# Substitutions across a minibinder's interface with NicR

The surface covered on the HTH-type transcriptional repressor NicR took in an exposed loop, neighbouring strands and several helices bearing charged side chains. A 94-residue minibinder lay across it, making contact through its second and third helices. All structures and outcomes here were computed rather than measured, with each effect judged by comparing predicted interfaces.

Target sequence: MPKSQPYWQMPAFLEDTGGPDYTMMDHEDYLTYRIGMLSGEFNRNISKYNARHFDLTLAEGRVLTRLVDSEPLSYGEICEKLLLDGAQISRAAASLVERGYMRKATDPKDARRAIFELTETGEEVGRSVLKVGRARQKFLLEKLTAAERRTLYRSLSKLMGVMADLNASGTLLGEAATAAEE

Starting binder sequence: SEAEAILEELEAELEAALAEFRAKGNPGATKTRDAINRAKNEKAEELMDLVESKSKEEADRIFEDFEKRVARRYERFEELAHEFRKEFKRERGE

The two are predicted to dock like this:
């Protein structure tokens, strides 16, 4: 790792005495910044892998794997679990249909809705993408101790819960944070 | 033990989800996956609370056992889902 990237280092404000010292936080110590940087590194690397080894975009790979071993799904159902904007998903689905990895049909329960499913070729490719994804998770998690893995996932779940609650109430994080200081 | 009780409850929930999937076939794949994930996440949280008072070695053994039990059921889910997907396509002349 290059030494010029301070987000590779444990920030001083997390010293194990009396709790965090937020006055020692630089912007590169921010949780939100570090998560964003790590997510960007993952997506950049995975995009290169998908392009080189599968001739797929990141979005196309995610749409494919969403449908592996699934019943046919509507566009909305595909989007529910993906961390991409709707335009990216729409373009990816159209591309996969054109390439013969997916097929589009009319929803038998609602003729105004389309449903999507993988072709045989699409299922083969989707399984291969999933297999690499699982190997990727194993490789990353094995760099952590068992205790670190457990704490990481619990902490992510707690923060996801915070955001889910704010989103449900229509409250922005900055609004909640500044109100708590008052 | 208290850990074993939580793990047995987990297995019961996972087996119930798989039994329901076998009854529903292909249309039930998404709901079954979601049920497996919910049971896994809920029991993981219970085990995390339990192991706060345990040694590192004991905590590691508990979660290793947890991971093995969950992995068996994901594998069985995937096998069933694959078989049901092929049957679904075959019934439509594909």
């Amino acid at each position: 790792m290059p030494k010029s990237q301070p987000y590779w280092q444990m920030p001083a404000f997390l010293e194990d005495t009396g709790g965090p010292d937020y006055t020692m936080m630089d912007h590169e110590d921010y949780l939100t910044y570090r998560i964003g940087m790590l997510s960007g590194e993952f997506n950049r690397n995975i995009s290169k892998y998908n392009a080189r080894h599968f001739d797929l975009t990141l979005a196309e790979g995610r749409v494919l794997t969403r449908l592996v071993d699934s019943e046919p799904l509507s566009y909305g159902e595909i989007c529910e679990k993906l961390l991409l904007d709707g335009a990216q998903i729409s373009r990816a689905a159209a591309s996969l249909v054109e390439r013969g990895y997916m097929r589009k049909a009319t929803d038998p329960k609602d003729a105004r809705r389309a449903i999507f499913e993988l072709t045989e070729t699409g299922e083969e490719v989707g399984r291969s993408v999933l297999k690499v994804g699982r190997a990727r998770q194993k490789f990353l998690l094995e760099k952590l101790t068992a205790a670190e893995r457990r704490t990481l996932y619990r902490s992510l779940s707690k923060l996801m819960g915070v955001m889910a609650d704010l989103n449900a109430s229509g409250t922005l994080l900055g609004e909640a944070a500044t109100a708590a200081e008052e | 033990s208290e850990a074993e009780a939580i793990l047995e409850e987990l297995e019961a929930e996972l087996e119930a989800a798989l039994a329901e999937f076998r009854a529903k076939g292909n249309p039930g794949a998404t709901k079954t996956r979601d049920a497996i994930n919910r049971a896994k996440n809920e029991k993981a949280e219970e085990l995390m609370d339990l192991v706060e008072s345990k040694s590192k070695e004991e905590a590691d053994r508990i979660f290793e056992d947890f991971e093995k039990r969950v992995a068996r059921r994901y594998e069985r889910f995937e096998e069933l889902a694959h078989e049901f997907r092929k049957e679904f396509k075959r019934e439509r002349g594909e």

Each mutant added one substitution to the best design so far and was compared with that design.

## The target's strands and loop

The first mutant carried Arg92Trp, near the end of binder helix 3. The arginine had formed a salt bridge with target Glu117 while lying near the like charge of target Arg103. The substitution was likely a large setback for predicted binding. The mutant could not be placed reliably on the target, so its contacts were unknown. Losing the charge pair probably hurt, and the bulky indole may have been hard to accommodate.

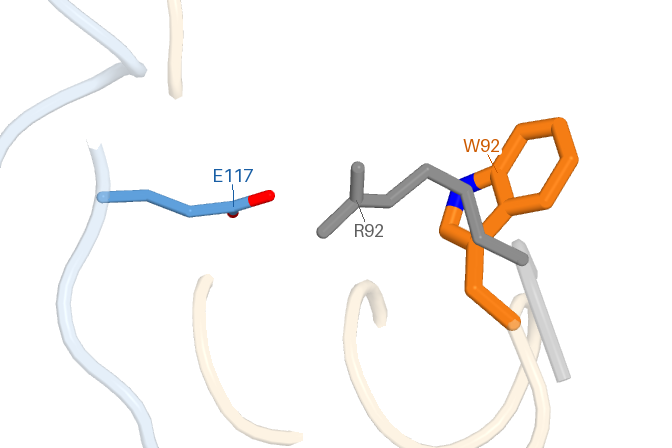
Arg92Trp, laid onto the earlier design's pose, with the old side chain in gray, the new one in orange and target Glu117 in blue. In every panel, a dashed line is a polar contact in that particular model; the discussion ignores those that don't recur across predictions.

Asn26Leu changed a helix 2 residue that rested against Glu71 in the target's loop. With leucine introduced, the predicted verdict for binding was improvement, and the substitution was carried forward. Leu26 packed against both Ser70 and Glu71 of the target. Elsewhere, binder Lys89 was no longer near target Arg103, although binder Glu78 approached the like charge of target Asp69. An aliphatic side chain can cover the carbon atoms of polar residues, which plausibly explained the gain.

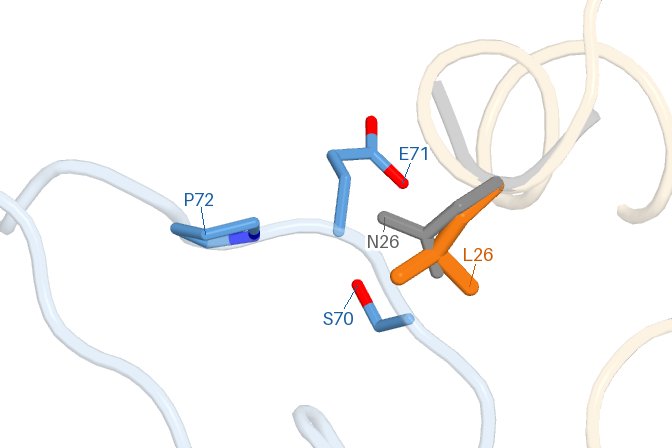
Asn26Leu beside target Ser70, Glu71 and Pro72.

Phe77Tyr added a hydroxyl to a helix 3 ring that only grazed target Asp69. Predicted affinity stood below that of the best design so far. Tyr77 held no consistent contact, binder Ala29 lost its packing against target Ser70, and binder Arg33 lost a hydrogen bond to the backbone of target Asp69. The hydroxyl may therefore have acted indirectly, shifting how the binder sat on the loop.

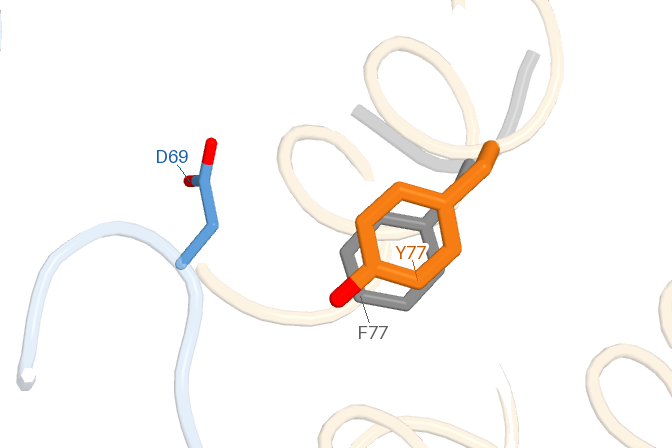
Phe77Tyr beside target Asp69.

## Along helix 2 and at the tip of helix 3

Asp49Phe replaced a helix 2 carboxylate that formed a salt bridge with target Arg154. The predictions made this a likely major setback, and they settled on no dependable binding arrangement. Together with binder Glu45 and Glu52, Asp49 had given that arginine an acidic cradle, for which an uncharged ring was presumably a poor substitute.

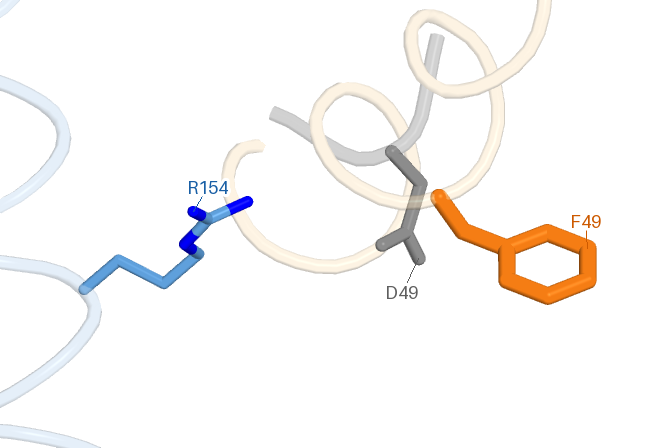
Asp49Phe beside target Arg154.

Leu26His exchanged the binder leucine lying against target Ser70 and Glu71 for an imidazole. Once histidine was introduced, the computed verdict was severe impairment, and the binder's placement became uncertain. A rigid, polar ring may have been unable to reproduce the aliphatic packing. Leucine, which had outperformed both polar residues here, stayed.

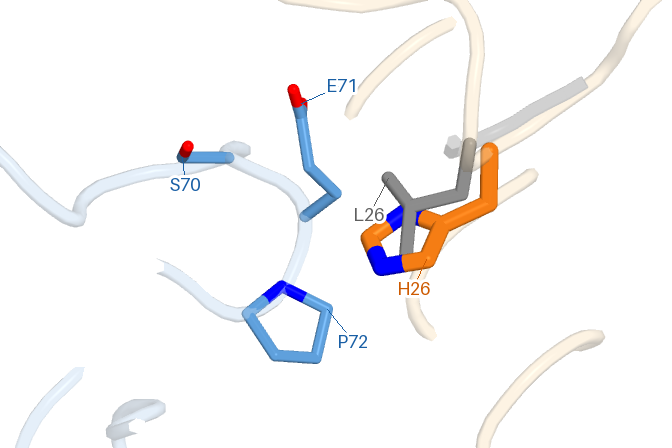
Leu26His beside target Ser70, Glu71 and Pro72.

Arg92Leu returned to the binder arginine that paired with target Glu117 near target Arg103. Modelled affinity fell below that of the best design so far. Leu92 made no lasting contact with the target. Leucine cost less than tryptophan had, but both losses suggested that the salt bridge was worth more than relief from the nearby positive charge.

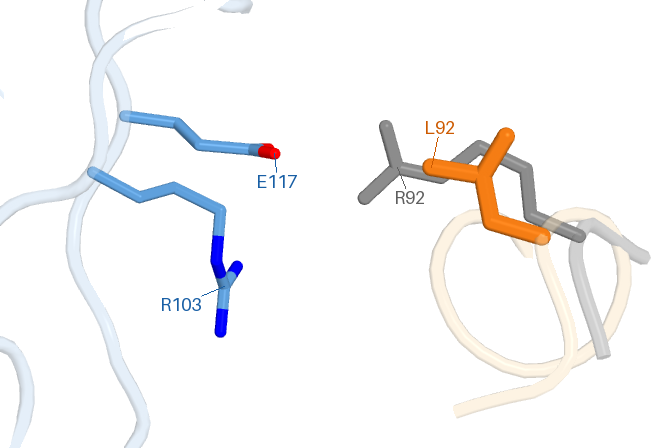
Arg92Leu with target Arg103 and Glu117.

Glu45Tyr altered another of the binder acids paired with target Arg154. It was likely a setback for predicted binding. Tyr45 only brushed the arginine, while binder Met48 gained a backbone hydrogen bond with it. That bond apparently did not repay the missing salt bridge, and like charges also drew together at the target's strands.

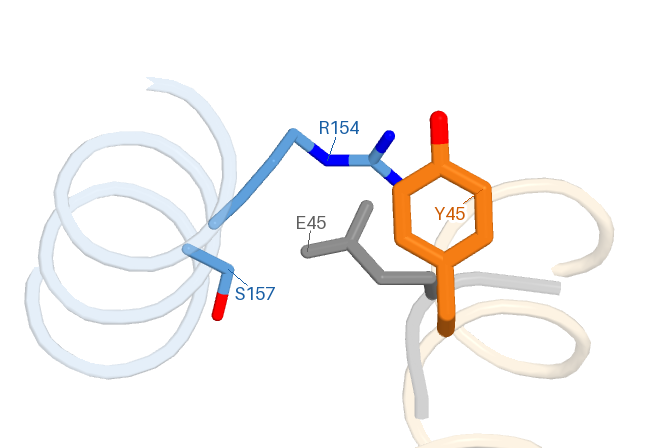
Glu45Tyr with target Arg154 and Ser157.

Ala29Ser put a hydroxyl on a small helix 2 side chain that nestled against target Ser70. With serine in place, the predicted verdict was a large impairment. No trustworthy complex emerged, so contacts could not explain why so small a change mattered so much. One possibility was that the hydroxyl had to shed water without finding a hydrogen-bond partner.

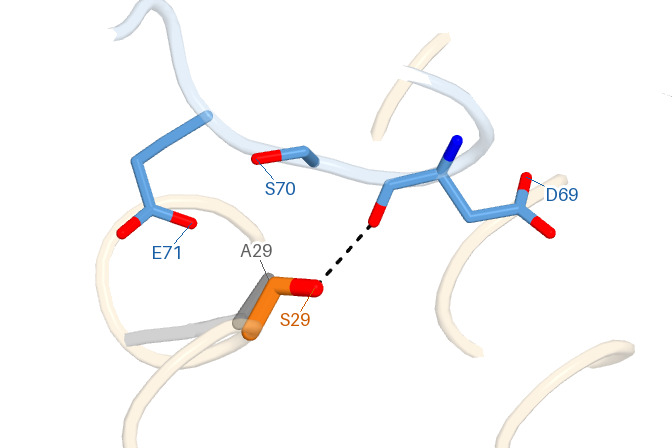
Ala29Ser beside target Asp69, Ser70 and Glu71.

Asp49Tyr placed a more polar aromatic residue at the binder position that formed a salt bridge with target Arg154. Expected affinity stood far below that of the best design so far. As with phenylalanine, the binder found no reliable position. The shared result suggested that this site needed negative charge, compact size or both, and a phenol supplied neither.

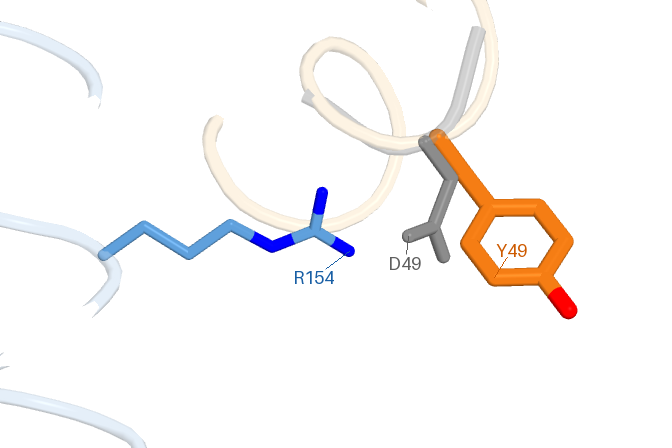
Asp49Tyr, laid onto the earlier design's pose, beside target Arg154.

## Helix 3 opposite target Glu123

Arg85Asn shortened a binder side chain that formed a salt bridge with target Glu123, hydrogen-bonded to the backbone of target Leu118 and lay near target Arg103. The substitution was likely a large improvement in predicted binding, and it joined Leu26 in the best design so far.

Asn85 hydrogen-bonded to target Asp69 and Glu123 and packed against Asp69. Binder Lys89 took over the bond to the Leu118 backbone and gained a salt bridge with target Glu117, while binder Thr30 gained a hydrogen bond to target Arg66. In exchange, binder Ala29 left target Ser70, and binder Arg33 released the backbone of target Val68 and Asp69. The short, neutral amide probably eased the crowding of positive charges and made room for the lysine one helical turn away. Giving up a salt bridge can pay when neighbouring residues form better contacts as a result.

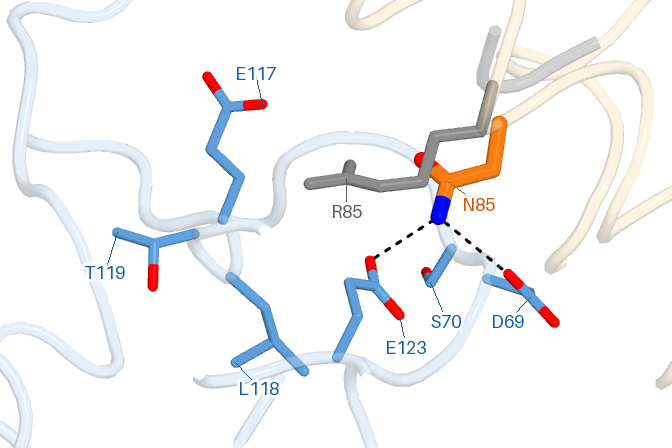
Arg85Asn with target Asp69, Ser70, Glu117, Leu118, Thr119 and Glu123.

## Around target Arg150

Asp60His changed a helix 3 residue that was salt-bridged to target Arg150. When histidine was introduced, the modelled verdict for binding was impairment. His60 made only glancing contact with target Ala146 and did not pair with the arginine. Histidine is mostly uncharged at neutral pH, so lost electrostatic attraction was the simplest reading.

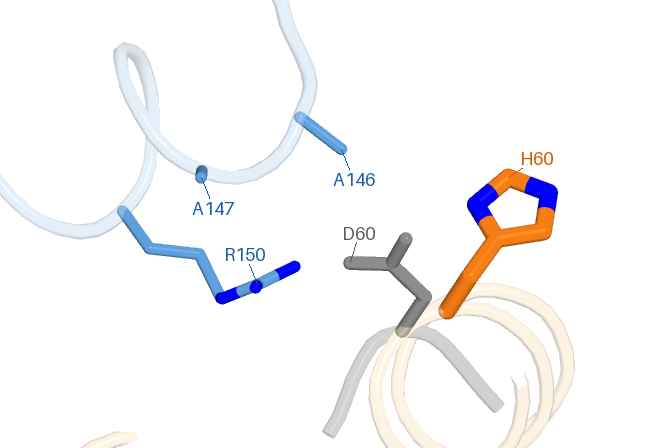
Asp60His with target Ala146, Ala147 and Arg150.

Lys56Glu reversed the charge of a residue early in helix 3 that had no persistent contact with the target. Predicted affinity stood above that of the best design so far, and the substitution was kept. Glu56 packed against target Ala147, and farther away binder Arg92 was no longer close to target Arg103. No new salt bridge appeared, but an acid may have suited the positive surroundings of target Arg150 and Arg154 better than lysine did.

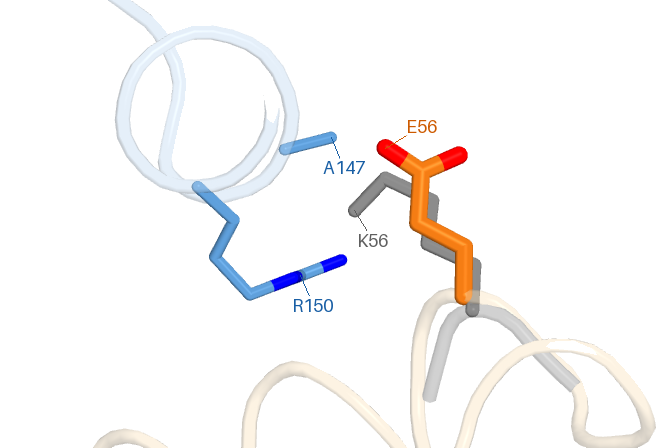
Lys56Glu with target Ala147 and Arg150.

Met48Glu introduced an acid into helix 2 where methionine had lain against target Arg150 and Arg154. By the predictions, it was likely a setback. Glu48 formed a salt bridge with Arg150 and still packed against Arg154, but binder Glu45 lost its bridge to Arg154, and binder Thr30 lost its hydrogen bond to target Arg66. Another carboxylate may have overcrowded an already acidic face, whereas methionine could cushion the arginines without competing for their charge.

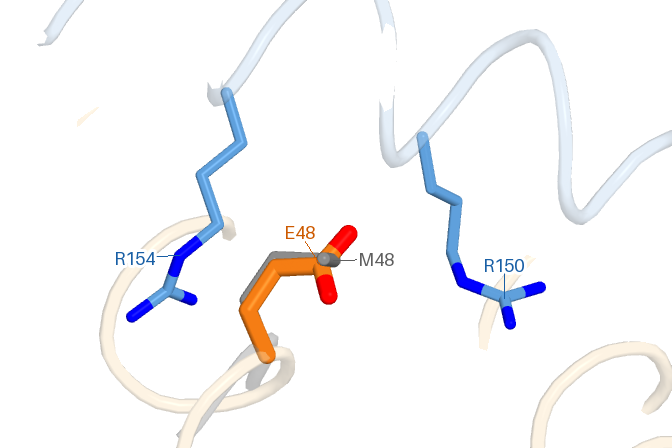
Met48Glu beside target Arg150 and Arg154.

## The later turns of helix 3

Ala81Lys lengthened a binder side chain that lightly touched target Asp69. With lysine introduced, the computed verdict for binding was impairment. The new side chain merely skimmed target Val68 and Asp69 without forming a salt bridge, and binder Lys89 and Arg92 both came near target Arg103. The extra length and charge seemingly brought no useful pairing, despite the acid close by.

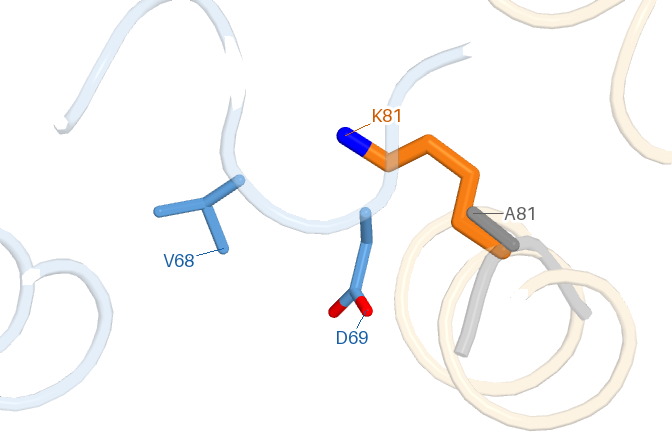
Ala81Lys beside target Val68 and Asp69.

Lys89Asn replaced the binder lysine that bridged target Glu117 and Glu123 and hydrogen-bonded to the backbone of target Leu118. Predicted affinity stood far below that of the best design so far. Asn89 kept none of those interactions and made only faint contact with target Arg103. The amide that had suited position 85 probably lacked both the reach and the charge needed one turn farther along.

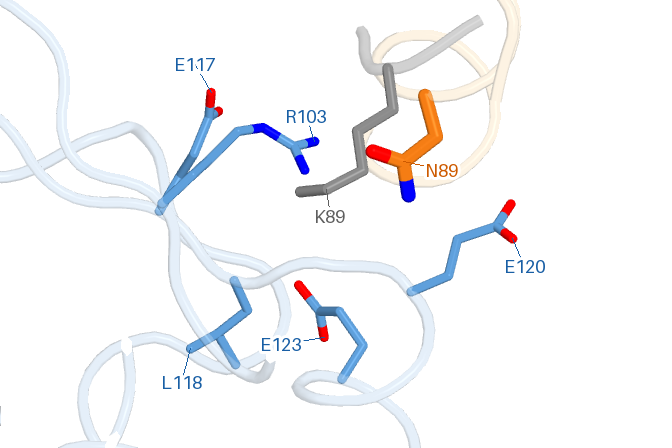
Lys89Asn with target Arg103, Glu117, Leu118, Glu120 and Glu123.

## The interface as a whole

The best design overall was Asn26Leu + Lys56Glu + Arg85Asn. It was predicted to bind far better than the starting design, and its interface was modelled with confidence.

Final binder sequence: SEAEAILEELEAELEAALAEFRAKGLPGATKTRDAINRAKNEKAEELMDLVESKSEEEADRIFEDFEKRVARRYERFEELAHEFNKEFKRERGE

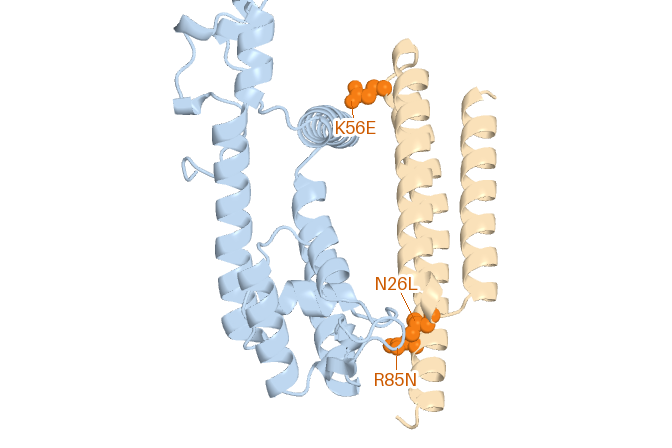
The whole final complex, with the target in pale blue, the binder in pale orange and the side chains of Asn26Leu + Lys56Glu + Arg85Asn as orange spheres.

Against the target helix bearing Arg150 and Arg154, the predictions favored acids at binder positions 45, 49, 56 and 60, with a neutral methionine at 48. Binder Glu52 and Phe63 also contacted this helix but were never varied. At the target's loop, the predictions favored aliphatic leucine at binder position 26, alanine at 29 and 81, and phenylalanine at 77. Toward target Glu117 and Glu123, they favored a short, neutral hydrogen-bonding residue at binder position 85, followed by long, positive side chains at 89 and 92.

The predictions disfavored trading the salt-bridging acids for rings, adding hydroxyls at 29 or 77, placing histidine at 26, and removing the charge at 89 or 92. They also argued against new charges at 48 and 81, even though an opposite charge on the target lay close to each.